# A minibinder against a PemK/MazF family toxin

The chemical problem at this site was how to cover a surface of mixed character. The target, a type II toxin-antitoxin system PemK/MazF family toxin from Pseudomonadota, presented an alanine-rich helix beside short strands and loops, with nonpolar and charged groups close together.

Target sequence: MRWWPEPMAGDIAWCHFPDNVHPKPKPRPALIILTKEDDEGRIFVSVAYGTSQKTDRLYRGEFRVTKGEHPAAYASAGLSYDTKFDLSKTLDLPYNDDYFSVPNHAPHGQIPKLGTLHPSMVRIAAAAFAATRKQA

Starting binder: MTKRELEKMLIKKFLSERKELKERFGKVNDAEFMIDFVKENKEDLRKVEKDNSEVGKLLFNMAVIVIDMDPSSDFVGFDFQDLLKILKED

Structure prediction before any mutation:
């Protein structure tokens, strides 16, 4: 088991989101929201799920990065498809090779980084996160 | 000091200063605070800046920590690209 070095919130990671069907599902873009370190220096991350499905419709807590609307952000995030992220459905995962793998061609070296949240999307992403945290 | 250590120091400083403002005034104007923080810490932020995305991630990190810990924050009321312009001023 390999533990990855600490990432930063705003990194787009290459994440095998756990499900009940596959031992290691196909990886997807994941937006890192928060990081934590345990007493042994092991890194845990809260990640938001990225999907290329139904990117023409956004629900509360979602934002999207598309090649047409946000070409610089799309490229910066390392995306191959228009993608939306759902900040209402964050998942806490160990930052290790059970859940994160190095993307094809290792665009950022031997770490599970696909890309980075572009500065132009920071307000939109933060607003999506805030929407999931606010009560009436 | 490594870049990562500097980033963690800046996050810790940001959160500490925000806590002090909240204790003194009962609330924080997060847009004004972020602008002031960027102006006061230009030299350290420029050391983080490899490209605009690195400072953008640092500011995003600060924002999401505040939003998570303080649901009353108004942290989404400003454009982070305006902060990057401040960093390029002499």
């Amino acid at each position: 088991m390999r533990w990855w070095p600490e990432p930063m919130a705003g990194d787009i990671a290459w994440c095998h989101f756990p499900d009940n069907v596959h031992p290691k599902p196909k990886p997807r873009p994941a937006l890192i929201i928060l990081t934590k370190e345990d007493d042994e220096g092991r890194i845990f991350v809260s990640v938001a799920y990225g999907t290329s499905q139904k990117t023409d419709r956004l629900y509360r807590g979602e934002f999207r990065v598309t090649k047409g609307e946000h070409p610089a952000a799309y490229a910066s995030a390392g995306l191959s498809y228009d993608t939306k992220f759902d900040l209402s459905k964050t998942l806490d995962l160990p930052y290790n090779d059970d859940y994160f793998s190095v993307p094809n061609h290792a665009p950022h070296g031997q770490i599970p980084k696909l890309g980075t949240l572009h500065p132009s999307m920071v307000r939109i992403a933060a607003a999506a996160f805030a929407a999931t945290r606010k009560q009436a | 000091m490594t870049k990562r250590e500097l980033e963690k120091m800046l996050i810790k400083k940001f959160l500490s200063e925000r806590k002090e403002l909240k204790e003194r005034f009962g609330k924080v104007n997060d847009a004004e605070f972020m602008i002031d923080f960027v102006k006061e810490n230009k030299e350290d932020l420029r050391k983080v800046e490899k490209d605009n995305s690195e400072v953008g991630k640092l500011l995003f990190n600060m924002a999401v920590i505040v939003i998570d810990m303080d649901p009353s924050s108004d942290f989404v009321g400003f454009d982070f690209q305006d902060l990057l312009k401040i960093l390029k001023e002499d």

The structures and outcomes here were all computed, so they are plausible predictions that no experiment has checked. Each mutant was compared with the parent, meaning the best design up to that point. Swapped residues always belong to the binder, and the residues they touch to the target.

## The early turns of the third helix

The first mutant changed phenylalanine 60 to tyrosine. Phe60, on the binder's third helix, had packed against the target's Ala9, Gly10, Leu31, Leu117, Val122 and Ala125. The modelled interface deteriorated sharply, and the binder could no longer be placed with confidence. Tyrosine adds only a hydroxyl, but burying one without a hydrogen-bond partner is costly, and this nonpolar pocket probably offered none.

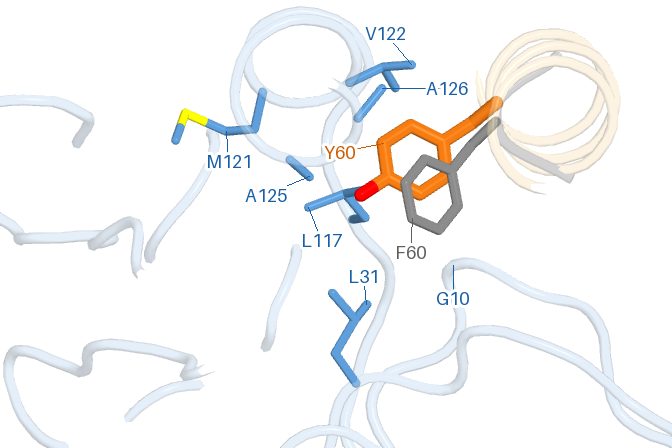
Phenylalanine 60 to tyrosine, overlaid on the parent's pose near target Leu31, Leu117 and Val122, with the old side chain gray, the new one orange and target residues blue. Only one of the repeated predictions is pictured each time, with dashes for its possible hydrogen bonds; some don't hold up in repeat predictions, and the text doesn't count them.

One turn earlier came glycine 56 to isoleucine, where the glycine had only grazed the target's Pro119 and Val122. The swap was predicted to be tolerated, with no real gain, and the parent stayed. Isoleucine packed on both residues, but the binder's Leu58 lost contact with target Met8, so the gains may have been offset.

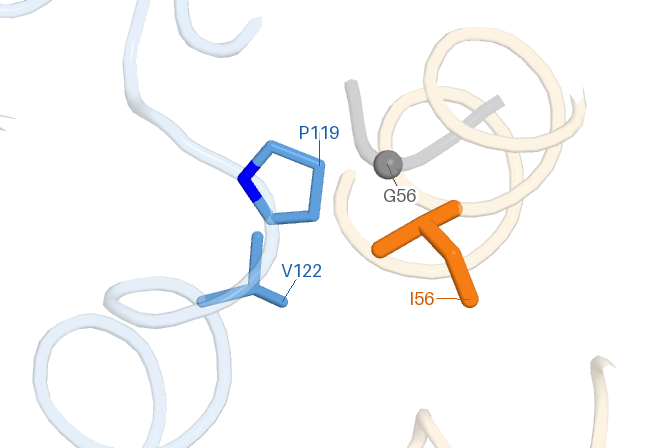
Glycine 56 to isoleucine, beside target Pro119 and Val122.

Glutamate 7 to histidine was then paired with lysine 57 to tyrosine. Glu7 had rested on the target's Met8, while Lys57 had lain along Met8, Gly10 and Thr116 and formed a salt bridge with Asp11, close to the like-charged Lys113. This mutant ranked worse. Both new residues kept the old packing, but tyrosine offered Asp11 only a hydrogen bond. Losing the charge pair was a plausible cause, although the two swaps could not be separated here.

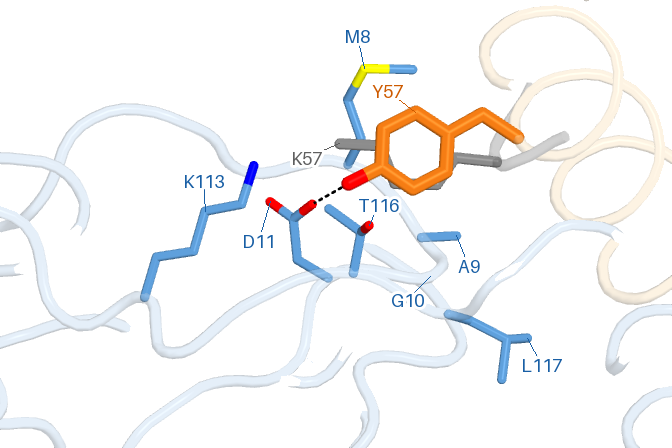
Lysine 57 to tyrosine, with target Met8, Asp11, Lys113 and Thr116.

## Around the margins of the site

In the loop after the third helix, phenylalanine 78 went to leucine. The ring had scarcely reached the target's Arg123. The calculation favored the swap, and this mutant became the parent. Leucine made equally little contact, so the interface did not explain the gain; the smaller side chain may have suited the binder's own packing.

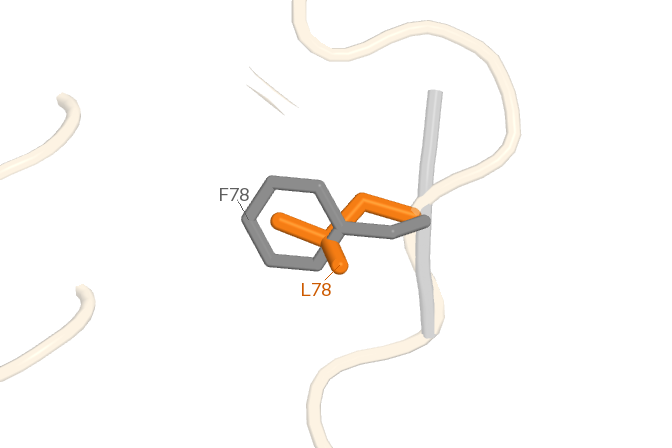
Phenylalanine 78 to leucine, with no target residue near enough to be drawn.

On the first helix, lysine 8 to leucine replaced a residue that had formed a salt bridge with the target's Glu6. It was predicted to be severely damaging. Leucine found no lasting partner, and at the far end of the site the binder's Ile67 and Ser73 lost contacts with target Arg133 and Lys134. The charge pair may have helped to hold the whole binder in register.

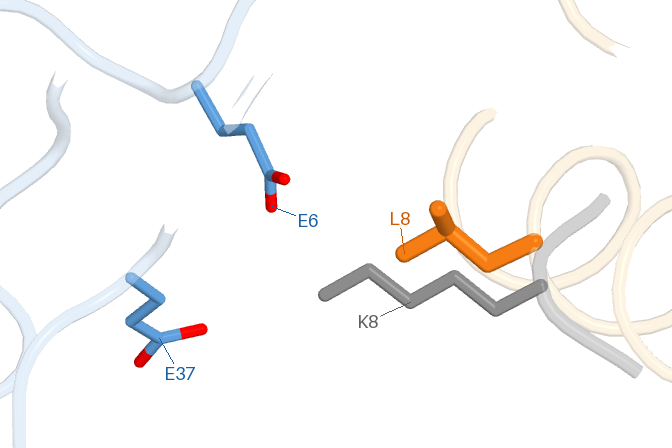
Lysine 8 to leucine, near target Glu6 and Glu37.

Isoleucine 65, which only brushed the target's Leu34, was changed to glutamate. The ranking hardly moved, and the swap was not kept. Glutamate packed on Leu34, while the binder's Ser73 lost its backbone hydrogen bond to target Lys134. Position 65 was probably exposed enough for a carboxylate to remain in water.

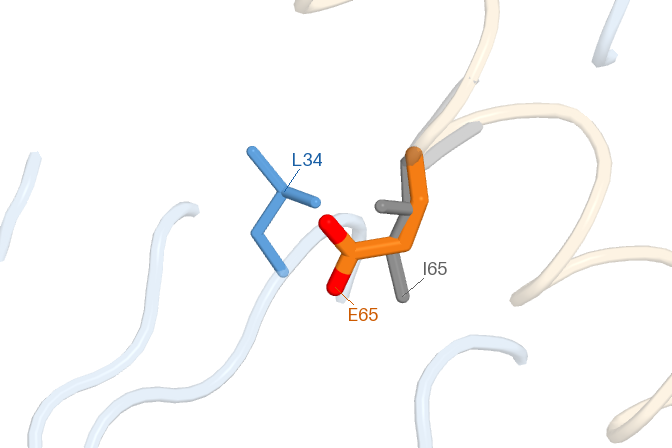
Isoleucine 65 to glutamate, next to target Leu34.

## Along the face of the third helix

Lysine 57 to tyrosine was next tried alone, again replacing the salt bridge to the target's Asp11 and the packing on Met8, Gly10 and Thr116. The mutant ranked far worse. This time tyrosine turned away from Asp11, packing on Met8, Thr116 and Leu117 and hydrogen bonding to Thr116 and the Leu117 backbone. These neutral contacts apparently could not stand in for the charge pair.

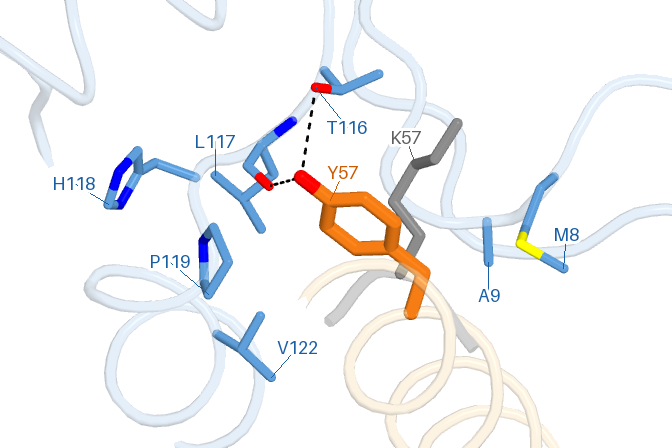
Lysine 57 to tyrosine, among target Met8, Thr116 and Leu117.

Valine 64 to glutamine altered a residue that had sat against the target's Ile33 and Phe129. The calculation strongly disfavored it and gave no reliable binding mode. Glutamine is longer and polar, and it probably fitted poorly in a close, greasy space suited to valine.

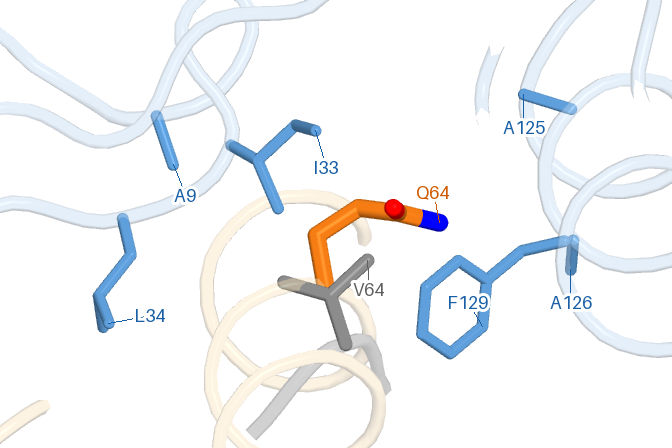
Valine 64 to glutamine, with target Ile33, Leu34 and Phe129.

A turn further on, isoleucine 67 was swapped for lysine. It had covered Ala126, Phe129, Ala130 and Arg133 of the target. The change was predicted to impair binding badly, and again no dependable complex emerged. Lysine would have brought a charge onto a nonpolar helix face and close to a positive arginine, either of which could account for the result.

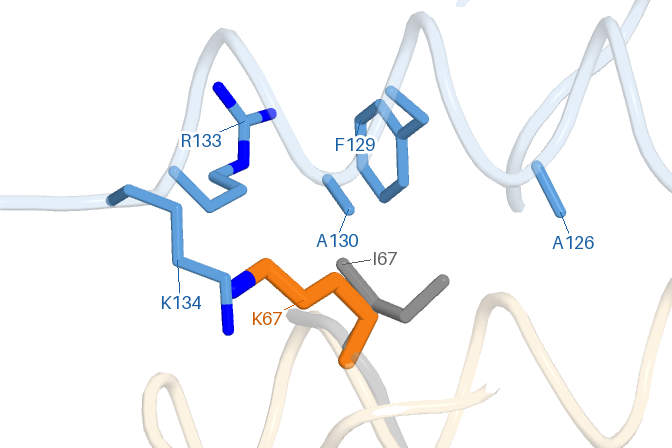
Isoleucine 67 to lysine, superposed on the parent's pose beside target Ala126, Phe129, Ala130 and Arg133.

## Around the start of the target helix

Glutamine 81, on the binder's fourth helix, had packed on the target's Pro119 and Ser120, and was changed to aspartate. The swap was predicted to be tolerated but no better, so the parent stood. The shorter aspartate made no persistent contact, suggesting that this packing contributed little.

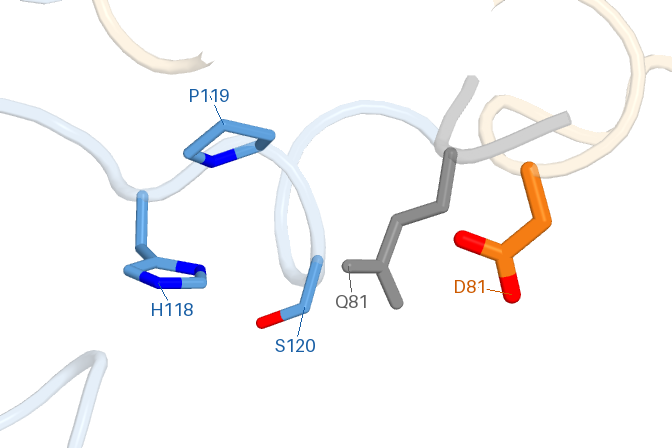
Glutamine 81 to aspartate, near target Pro119 and Ser120.

Another mutant combined phenylalanine 60 to arginine with proline 71 to asparagine. Phe60 had filled the pocket formed by the target's Ala9, Gly10, Leu117, Val122 and Ala125, whereas Pro71, in the loop, had barely met Arg133 and Lys134. The modelled interface deteriorated greatly, leaving the binder's position uncertain. Given the tyrosine result, a charge in the nonpolar pocket was the likelier culprit, though the asparagine was never tested alone.

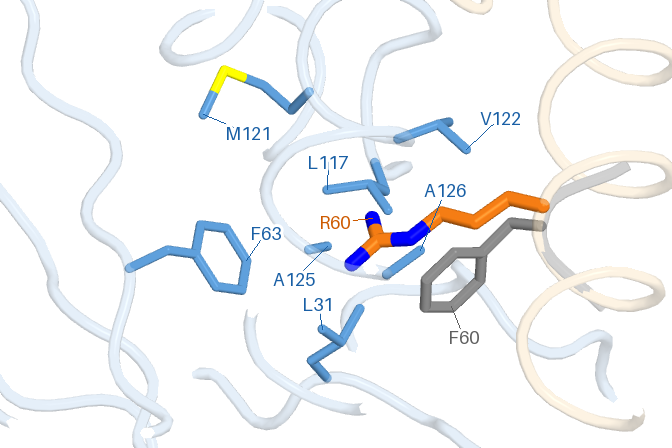
Phenylalanine 60 to arginine, laid onto the parent's pose near target Leu31, Leu117, Val122 and Ala125.

Glycine 56, which in this parent just grazed the target's Val122, was then changed to serine. The swap was predicted to be advantageous and was carried forward. Serine packed on Pro119. Isoleucine had done so too without benefit, so contact alone was not the explanation; a small side chain may have steadied the helix relative to glycine without disturbing its neighbors.

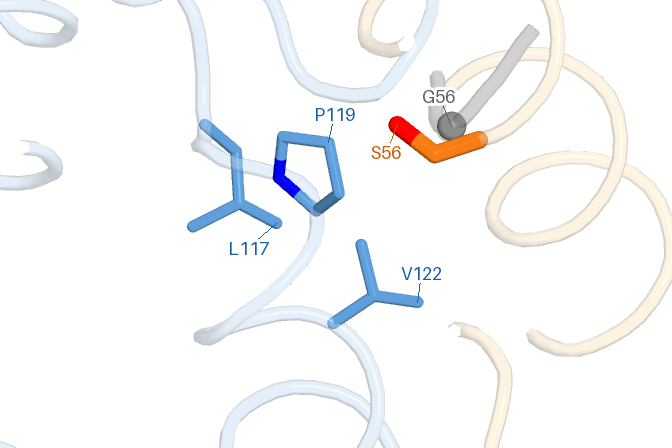
Glycine 56 to serine, with target Leu117, Pro119 and Val122.

## The loops and strands flanking the target helix

Arginine 4 to histidine came together with asparagine 61 to tyrosine. Arg4 had formed a salt bridge with the target's Glu6 and a hydrogen bond to the Pro7 backbone, and Asn61 had rested on Ala9. The pair ranked far worse. Histidine kept only a hydrogen bond to Glu6, while tyrosine spread over Met8, Ala9 and Leu34 and hydrogen bonded to Thr35. Its added contacts did not rescue the mutant, and either the lost charge or the extra bulk could have been responsible.

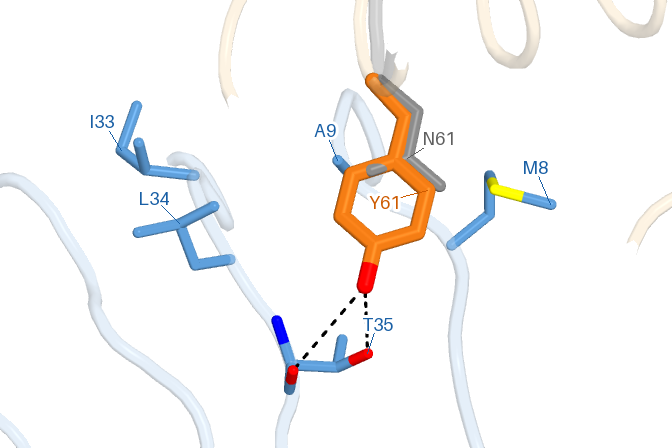
Asparagine 61 to tyrosine, among target Met8, Ala9, Leu34 and Thr35.

In the binder's loop, proline 71 to glycine accompanied serine 73 to lysine. Pro71 had only skimmed the target's Arg133 and Lys134, and the Ser73 backbone had hydrogen bonded to Lys134. The modelled interface improved, and both swaps entered the parent. Gly71 remained marginal, but Lys73 hydrogen bonded to the backbone of Ala130 and Arg133. The binder's Asp70 also gained a main-chain hydrogen bond with target Ala136, and its Val76 packed on Ala127. Lysine suits the exposed carbonyls at the end of a helix, and glycine may have let the loop adjust, but neither could be credited alone.

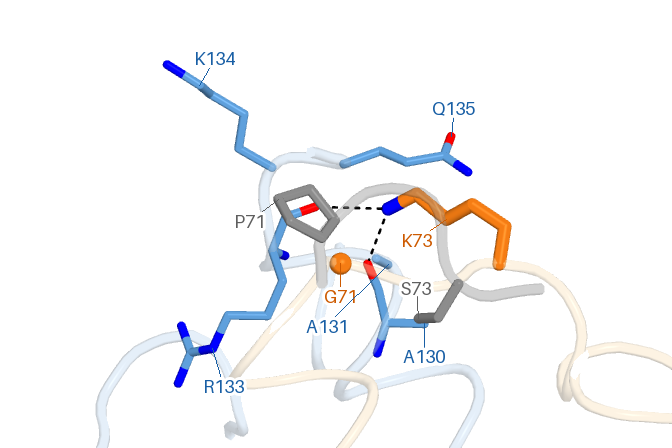
Serine 73 to lysine and proline 71 to glycine, with the old binder laid onto the new pose beside target Ala130, Arg133 and Lys134.

Lysine 57 to valine was combined with valine 64 to phenylalanine. Lys57 had paired with the target's Asp11 and packed on Met8 and Gly10, and Val64 had touched Ile33 and Phe129. This was predicted to be very damaging. Val57 kept the packing and reached Thr116 but made no salt bridge. Phe64 extended onto Ala125 and Ala126, which the binder's Phe60 no longer touched. Crowding between the rings and the lost charge may both have contributed.

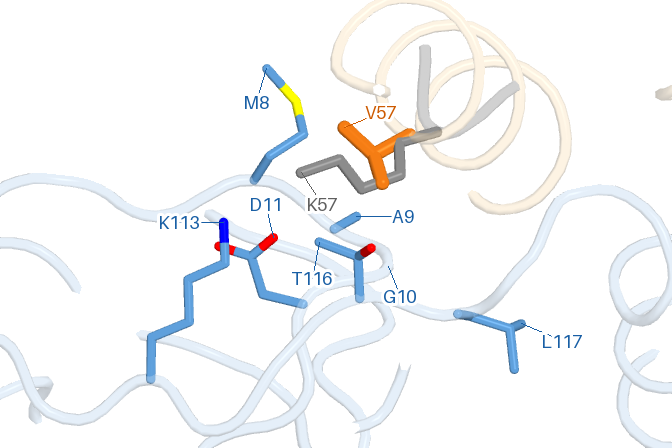
Lysine 57 to valine, near target Met8, Gly10, Asp11 and Thr116.

Glutamine 81, still lying on the target's Pro119 and Ser120, was swapped for methionine. The calculation was essentially indifferent, and the parent was retained. Methionine kept the same contacts, which, together with the aspartate result, suggested a permissive position.

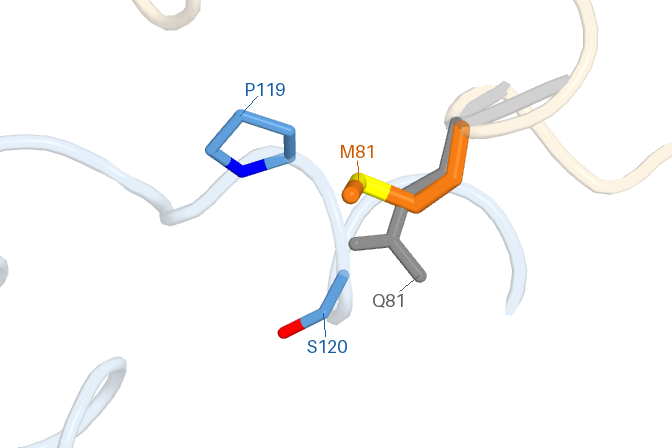
Glutamine 81 to methionine, beside target Pro119 and Ser120.

## The whole interface

The best design carried glycine 56 to serine, proline 71 to glycine, serine 73 to lysine and phenylalanine 78 to leucine. It ranked far better than the starting binder, and its interface was predicted with confidence.

Final binder: MTKRELEKMLIKKFLSERKELKERFGKVNDAEFMIDFVKENKEDLRKVEKDNSEVSKLLFNMAVIVIDMDGSKDFVGLDFQDLLKILKED

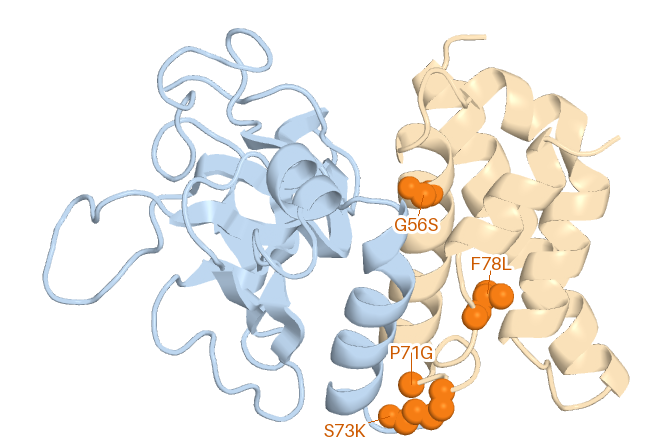
The final complex, with the target pale blue, the binder pale orange and side chains that differ from the start as orange spheres.

The predictions favored a nonpolar stripe along the binder's third helix: phenylalanine at 60 in the pocket by target Leu117 and Val122, compact valine at 64 against Ile33 and Phe129, and isoleucine at 67 on the target helix. Around it they favored positive charges, with the binder's Lys57 facing target Asp11, and its Lys8, probably along with Arg4, facing Glu6. A small serine was preferred at binder position 56, as were leucine at 78 and the combination of Gly71 and Lys73 by the end of the target helix. Positions 65 and 81 accepted the swaps tried. The changes to avoid, on these predictions, were polar or charged groups in the stripe, probably extra bulk at 64, and trading those salt bridges for additional packing.